# Side-chain replacements in a nanobody modelled against ribonuclease VapC

The target was VapC, a ribonuclease from the Terrabacteria group. The site examined comprised helical surfaces, both hydrophobic and acidic, and an adjoining loop and strand.

Target sequence: MIVTDASAVLDVLLHPSDVPALVERILTSGDAVAAPDLLDVEVLSVLRRWERRGEISARRGGQVLDDLQLLPIVRHPARPLVRAAWALRHTLTAYDAQYVALAKALSATLATTDGRMAKAARAAGVQAV

Starting nanobody: EVQLAESGGGLVEPGGSLRLSCAASGRDISSFNVGWGRQAPGKQRELVATILNRGNALYVDSVKGRFTISRDNAKNTVYLQMNSLKPEDTAVYYCNASSMDDPFQQQQSWGQGTQVTVSS

This is the structural model for those sequences.
Amino acid sequence: MIVTDASAVLDVLLHPSDVPALVERILTSGDAVAAPDLLDVEVLSVLRRWERRGEISARRGGQVLDDLQLLPIVRHPARPLVRAAWALRHTLTAYDAQYVALAKALSATLATTDGRMAKAARAAGVQAV
Amino acid sequence: EVQLAESGGGLVEPGGSLRLSCAASGRDISSFNVGWGRQAPGKQRELVATILNRGNALYVDSVKGRFTISRDNAKNTVYLQMNSLKPEDTAVYYCNASSMDDPFQQQQSWGQGTQVTVSS
Repeated sequence: MIVTDASAVLDVLLHPSDVPALVERILTSGDAVAAPDLLDVEVLSVLRRWERRGEISARRGGQVLDDLQLLPIVRHPARPLVRAAWALRHTLTAYDAQYVALAKALSATLATTDGRMAKAARAAGVQAV
Repeated sequence: EVQLAESGGGLVEPGGSLRLSCAASGRDISSFNVGWGRQAPGKQRELVATILNRGNALYVDSVKGRFTISRDNAKNTVYLQMNSLKPEDTAVYYCNASSMDDPFQQQQSWGQGTQVTVSS
């Protein structure tokens, strides 16, 4: 069971040759890859910022969003995670706490390229890669 | 409903090649994430290659560089070109079509499978 954040999924979609271990885990995990419903909003936010800075075209950003919708990542609603995320408020933003809270709830490994989130997840007893 | 029919399996020597085909019917594959899985004896079925609609293909490390997935939306067909085959590639190979029409539950269709055997 894997929980992925926006950073990890964007690497899979844009630079799969650079993250072979993450691609392997997503493919071989079957239908055991998950993320909070927030994932789609965070990917949208990153792509919008990149376009404004000239780092991605509008067309390529749209293609990434299309591929994200087909990638087999099961979404989980935020509402059941709110109290667990609240317990993490002293070390994580509300956004990051959703991912860690979901990983705890599913007994899953967190996949992220964000070293600060990975460190906080490990402090909360969540395996991070 | 999408219906999937695989073909092209068989017996081949190590180092040989096979091309698998998956004919889809009932629905257009352009609206699915399509891939190939395999199930070796005593193992769970797992995806080894998938093709993103607008992006690159994804492969497990054990087949990268040897297998190539492609699709032809006009023919409603998915292909797996398998080169440099090894005995550990021996398995039943299944075509897969999946959608996230319900974002809280992946929906998948699998074909009936085609046997690939790599032996001396």

All structures and outcomes were computed by a structure prediction model, and real binding may differ. Numbering runs sequentially along each chain rather than by an antibody scheme. Each candidate was made from, and compared with, the best design so far, termed the incumbent.

## 1. Met100Leu

In the binder's CDR3, Met100 lay against target Pro72, Ile73 and Val74. The Met100Leu mutant was predicted to bind less avidly than the incumbent. It could not be placed reliably, perhaps because branched leucine lacks methionine's flexible reach.

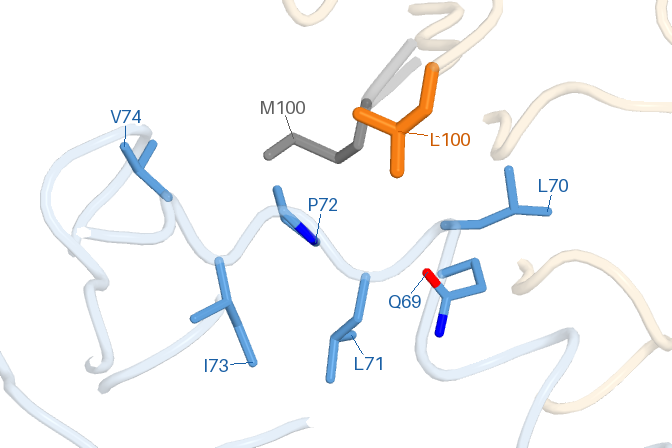
Met100Leu overlaid on the earlier pose near target Pro72, Ile73 and Val74, with the old side chain gray, the new one orange and target residues blue. Throughout, dashed lines are the polar contacts of just the one model drawn; the discussion ignores those that don't recur across predictions.

## 2. Leu58Ile

Binder Leu58, in CDR2, occupied a hydrophobic patch formed by target Val12, Pro16, Val23 and Leu27. The Leu58Ile variant's modelled affinity was far lower than the incumbent's. No dependable binding mode emerged, suggesting that shape mattered here as well as hydrophobicity.

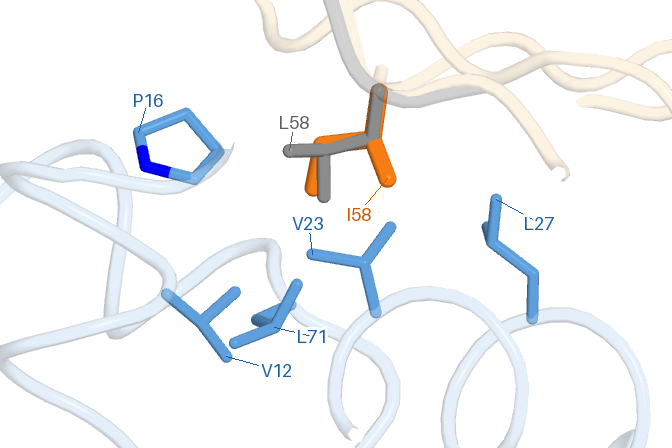
Leu58Ile overlaid on the earlier pose near target Val12, Pro16, Val23 and Leu27.

## 3. Asn53Thr

Asn53 of CDR2 only grazed target Asp67 and Leu70. With Asn53Thr in place, the binder was expected to bind about equally well, so the incumbent stayed. Threonine touched Leu70 and hydrogen-bonded to Asp67 through side chain and backbone, apparently without net benefit.

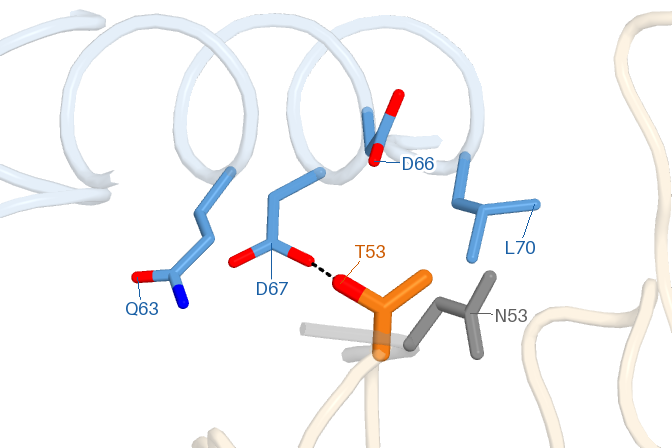
Asn53Thr with target Asp67 and Leu70.

## 4. Phe104Asn

Phe104 of CDR3 contacted target Asp37, Arg75, His76 and Pro77. Phe104Asn gave a far weaker predicted binder than the incumbent. Its position on the target was uncertain; a small amide probably could not substitute for the broad aromatic ring.

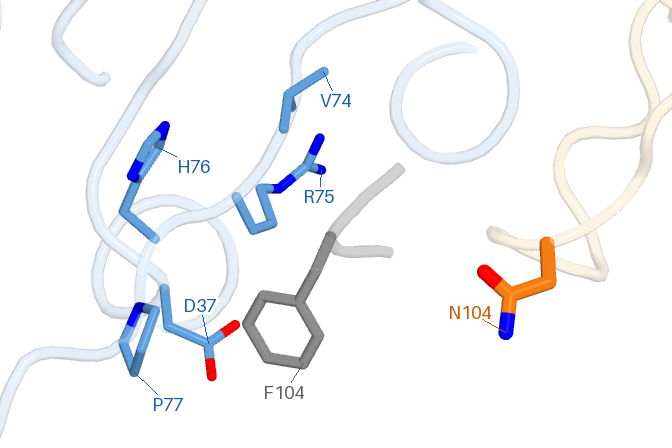
Phe104Asn overlaid on the earlier pose near target Asp37, Arg75, His76 and Pro77.

## 5. Pro103Leu

Pro103 of CDR3 rested against target Arg75, and their backbones shared a hydrogen bond. With Pro103Leu, the binder fell far short of the incumbent in predicted binding. No trustworthy complex was obtained, possibly because proline's rigid ring had shaped the loop.

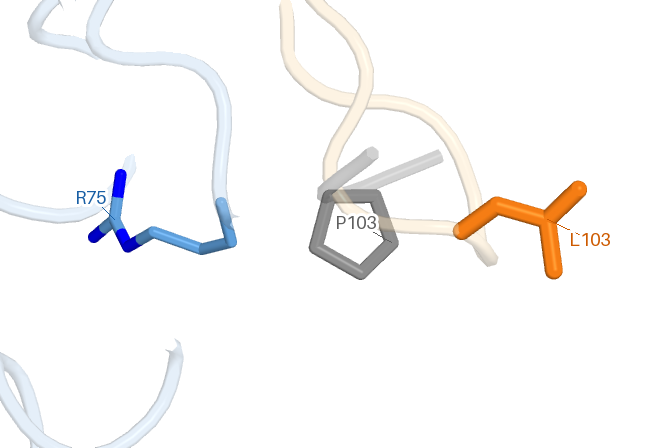
Pro103Leu overlaid on the earlier pose near target Arg75.

## 6. Leu58Ala

Binder Leu58, lying among target Val12, Pro16, Val23 and Leu27, was shortened to alanine. This mutant was expected to bind far less avidly than the incumbent. Its placement was unreliable, and a methyl group presumably left the patch unfilled.

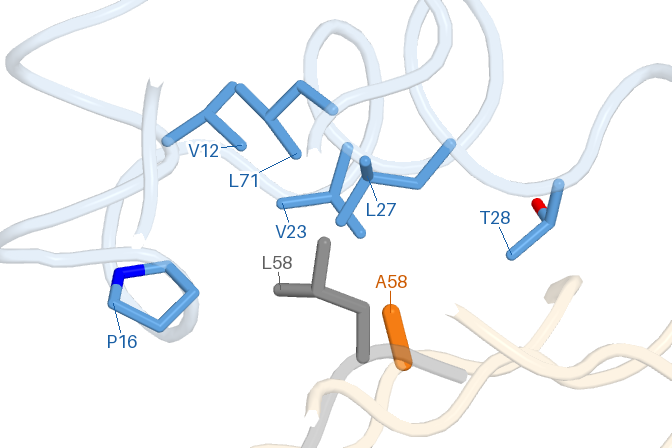
Leu58Ala with target Val12, Pro16, Val23 and Leu27.

## 7. Asn33Asp

Asn33 of CDR1 touched target Leu70. The Asn33Asp variant's computed affinity was far below the incumbent's. No convincing pose was found. Since the two side chains are similar in size, negative charge beside a hydrophobic residue was the likely cause.

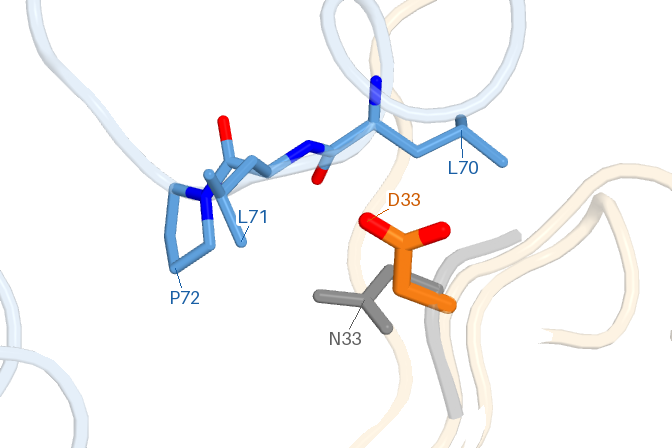
Asn33Asp overlaid on the earlier pose near target Leu70, Leu71 and Pro72.

## 8. Arg54Tyr

Arg54 of CDR2 lay along target Gln63 and Asp66, its backbone hydrogen-bonding to Asp67. With Arg54Tyr, the binder was predicted to bind far better and became the incumbent. Tyrosine kept that bond and rested on Gln63 and Asp67. Binder framework residue Leu47 reached target Leu27, while binder Phe104 left Asp37. Arginine had shown no salt bridge despite its acidic neighbours, and a flat ring probably covered this helix better.

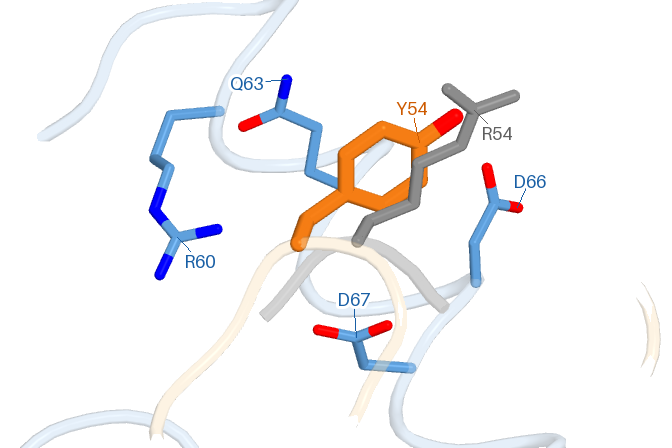
Arg54Tyr with target Gln63, Asp66 and Asp67.

## 9. Asn33Val

Binder Asn33, beside target Leu70, was replaced with valine. Asn33Val yielded a weaker predicted binder than the incumbent. Valine also touched Leu70, but binder Leu58 lost target Val12, hinting that the branched, nonpolar side chain disturbed the overall fit.

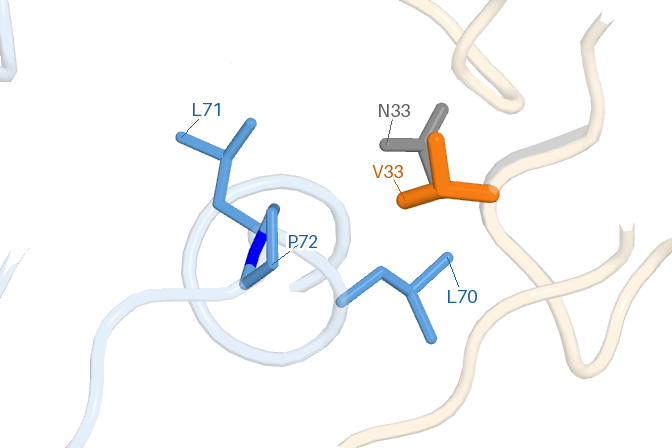
Asn33Val with target Leu70, Leu71 and Pro72.

## 10. Asn33Tyr

The same asparagine, next to target Leu70, was enlarged to tyrosine. With Asn33Tyr, predicted binding fell well below the incumbent's, a large loss. Yet the ring contacted target Leu70 and Pro72, and binder Asp61 gained a backbone hydrogen bond to target Glu24. These contacts did not explain the result, although excess bulk might.

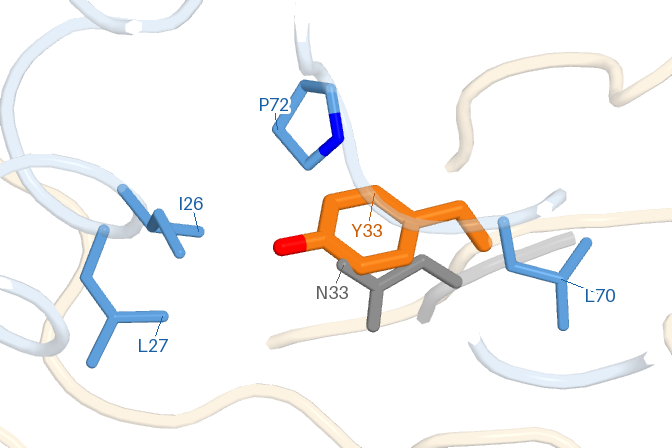
Asn33Tyr with target Leu70 and Pro72.

## 11. Tyr54Leu

Binder Tyr54 covered target Gln63 and Asp67. The Tyr54Leu mutant was modelled as binding less avidly than the incumbent. The binder shifted, and leucine additionally touched target Leu13, Leu14, Arg60 and Val64. However, binder Leu52, Leu58 and Met100 lost target Leu71, Val12 and Pro72, respectively. The aromatic ring may have held the more favourable orientation.

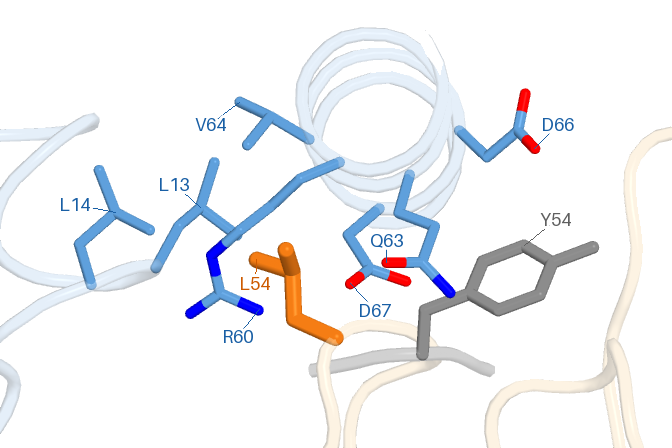
Tyr54Leu with target Leu13, Leu14, Arg60, Gln63, Val64 and Asp67.

## 12. Met100Leu with Tyr54 present

Binder Met100 now contacted target Pro72 and Val74. The Met100Leu variant's predicted affinity was far lower than the incumbent's. Leucine merely brushed target Gln69, again suggesting insufficient reach. Binder Asp61 also gained a backbone hydrogen bond to target Glu24, but their negative charges came close together.

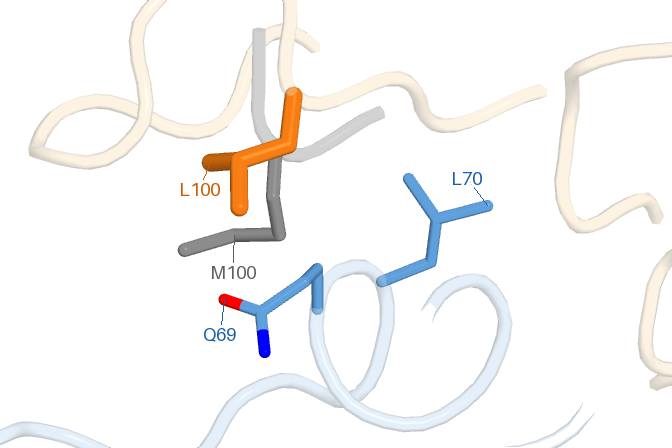
Met100Leu near target Gln69 and Leu70, with the earlier binder overlaid on the new pose.

## 13. Asn53Ile

The backbone of binder Asn53 now hydrogen-bonded to target Asp67. With Asn53Ile, the binder was expected to bind worse than the incumbent. Isoleucine kept the bond and touched Leu70, but binder Leu52 lost target Leu71, Met100 lost Pro72, and Pro103 lost its bond to Arg75. Binder Asp61 again approached the like-charged Glu24. These distant changes probably outweighed the local gain.

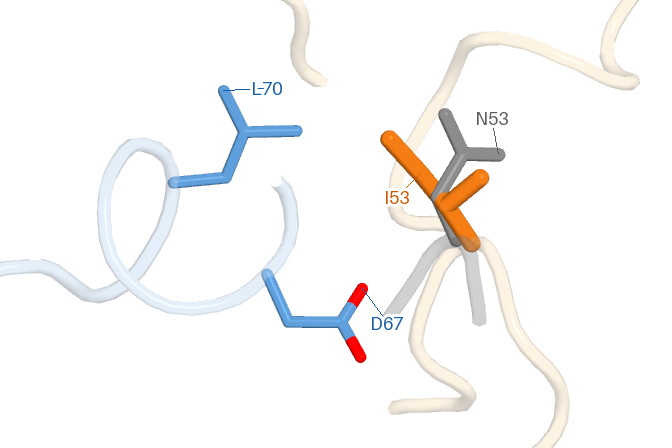
Asn53Ile with target Asp67 and Leu70.

## 14. Phe104Gln

Binder Phe104 lay against target Arg75 and Pro77. Phe104Gln produced a far weaker predicted binder than the incumbent. The complex was poorly defined, as with asparagine, suggesting that a longer amide was still no substitute for the ring.

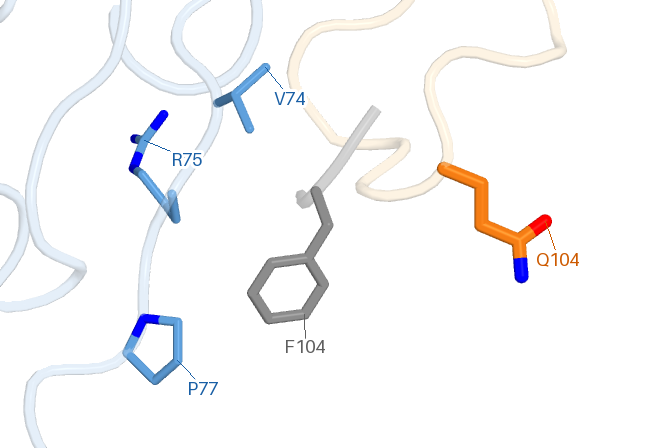
Phe104Gln overlaid on the earlier pose near target Val74, Arg75 and Pro77.

## 15. Asn56Thr

Asn56 of CDR2 hydrogen-bonded to the backbone of target Leu13 and touched Pro16. With Asn56Thr, the binder outperformed the incumbent in predicted binding and succeeded it. Threonine retained both interactions and also nestled against Leu13, plausibly because it pairs a hydroxyl with a methyl group. The gain came even though binder Asn33 left Leu70 and Pro103 lost its bond to Arg75.

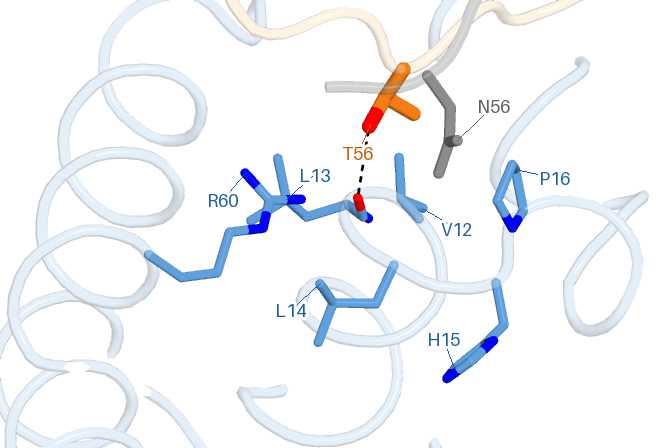
Asn56Thr with target Leu13 and Pro16.

## 16. Ser98Val

Ser98 of CDR3 had no persistent target contact. The Ser98Val mutant was predicted to bind far less avidly than the incumbent. Valine only skimmed target Leu70, while binder Leu52 lost Leu70 and Leu71, and Tyr54 lost its bond to Asp67. Despite contacts gained elsewhere, the added bulk may have displaced CDR2.

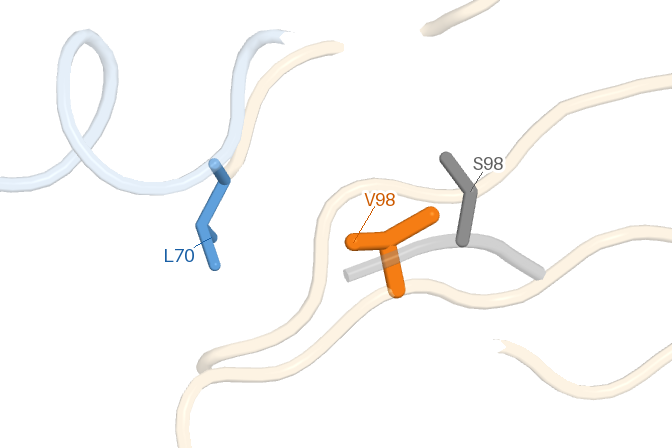
Ser98Val with target Leu70.

## 17. Asn53Thr with Tyr54 and Thr56 present

Binder Asn53 still made its backbone hydrogen bond to target Asp67. The Asn53Thr variant's modelled affinity was far below the incumbent's. Threonine added a side-chain bond to Asp67, but the binder moved: its Leu52 exchanged target Leu70 and Leu71 for Leu13, and its Thr50 lost Leu27. Since this replacement had earlier been neutral, its effect apparently depended on the neighbouring CDR2 residues.

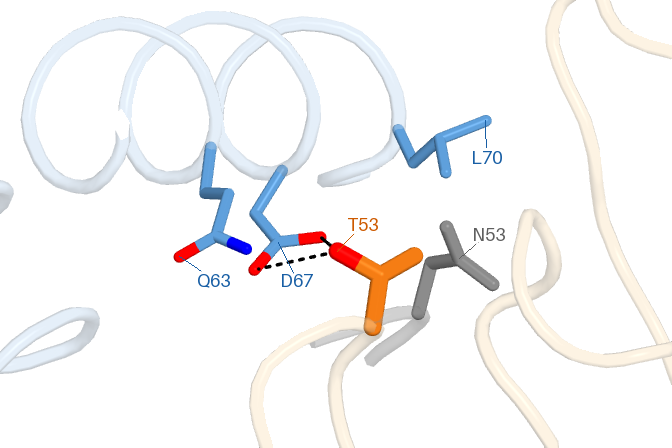
Asn53Thr with target Gln63, Asp67 and Leu70.

## What the predictions favoured against VapC

The best design carried Arg54Tyr and Asn56Thr. It was predicted to bind far better than the starting nanobody, with a confidently modelled interface.

Final sequence: EVQLAESGGGLVEPGGSLRLSCAASGRDISSFNVGWGRQAPGKQRELVATILNYGTALYVDSVKGRFTISRDNAKNTVYLQMNSLKPEDTAVYYCNASSMDDPFQQQQSWGQGTQVTVSS

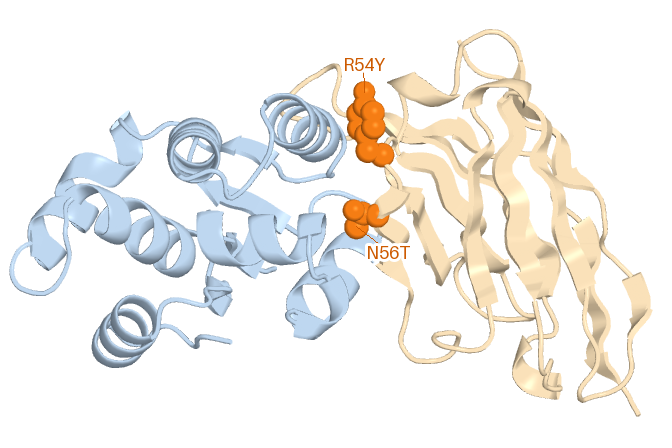
The final complex, with the target pale blue, the binder pale orange and the side chains at Tyr54 and Thr56 as orange spheres.

CDR2 carried most of the interface. The predictions favoured an aromatic ring at binder position 54, over target Gln63, Asp66 and Asp67; threonine at 56, against Leu13 and Pro16; and leucine at 58, in the hydrophobic patch. Binder Leu52 covered target Leu70 and Leu71, while Leu47, Thr50 and Val60 met Leu27, although these positions were never varied.

In CDR3, flexible methionine was preferred at 100, meeting target Pro72 alongside binder Gln106. The predictions also favoured retaining Pro103, Phe104, Ser98, Asn33 and Asn53, although only the last had a steady target contact in the final model.

The replacements to avoid, on this computed evidence, were charge or bulk at 33, branching at 33, 98 or 100, amides at 104, leucine at 103, and a shorter or reshaped side chain at 58. Branching at 53 was likewise disfavoured once Tyr54 was present. Extra local contacts did not help when they came at the expense of the established fit.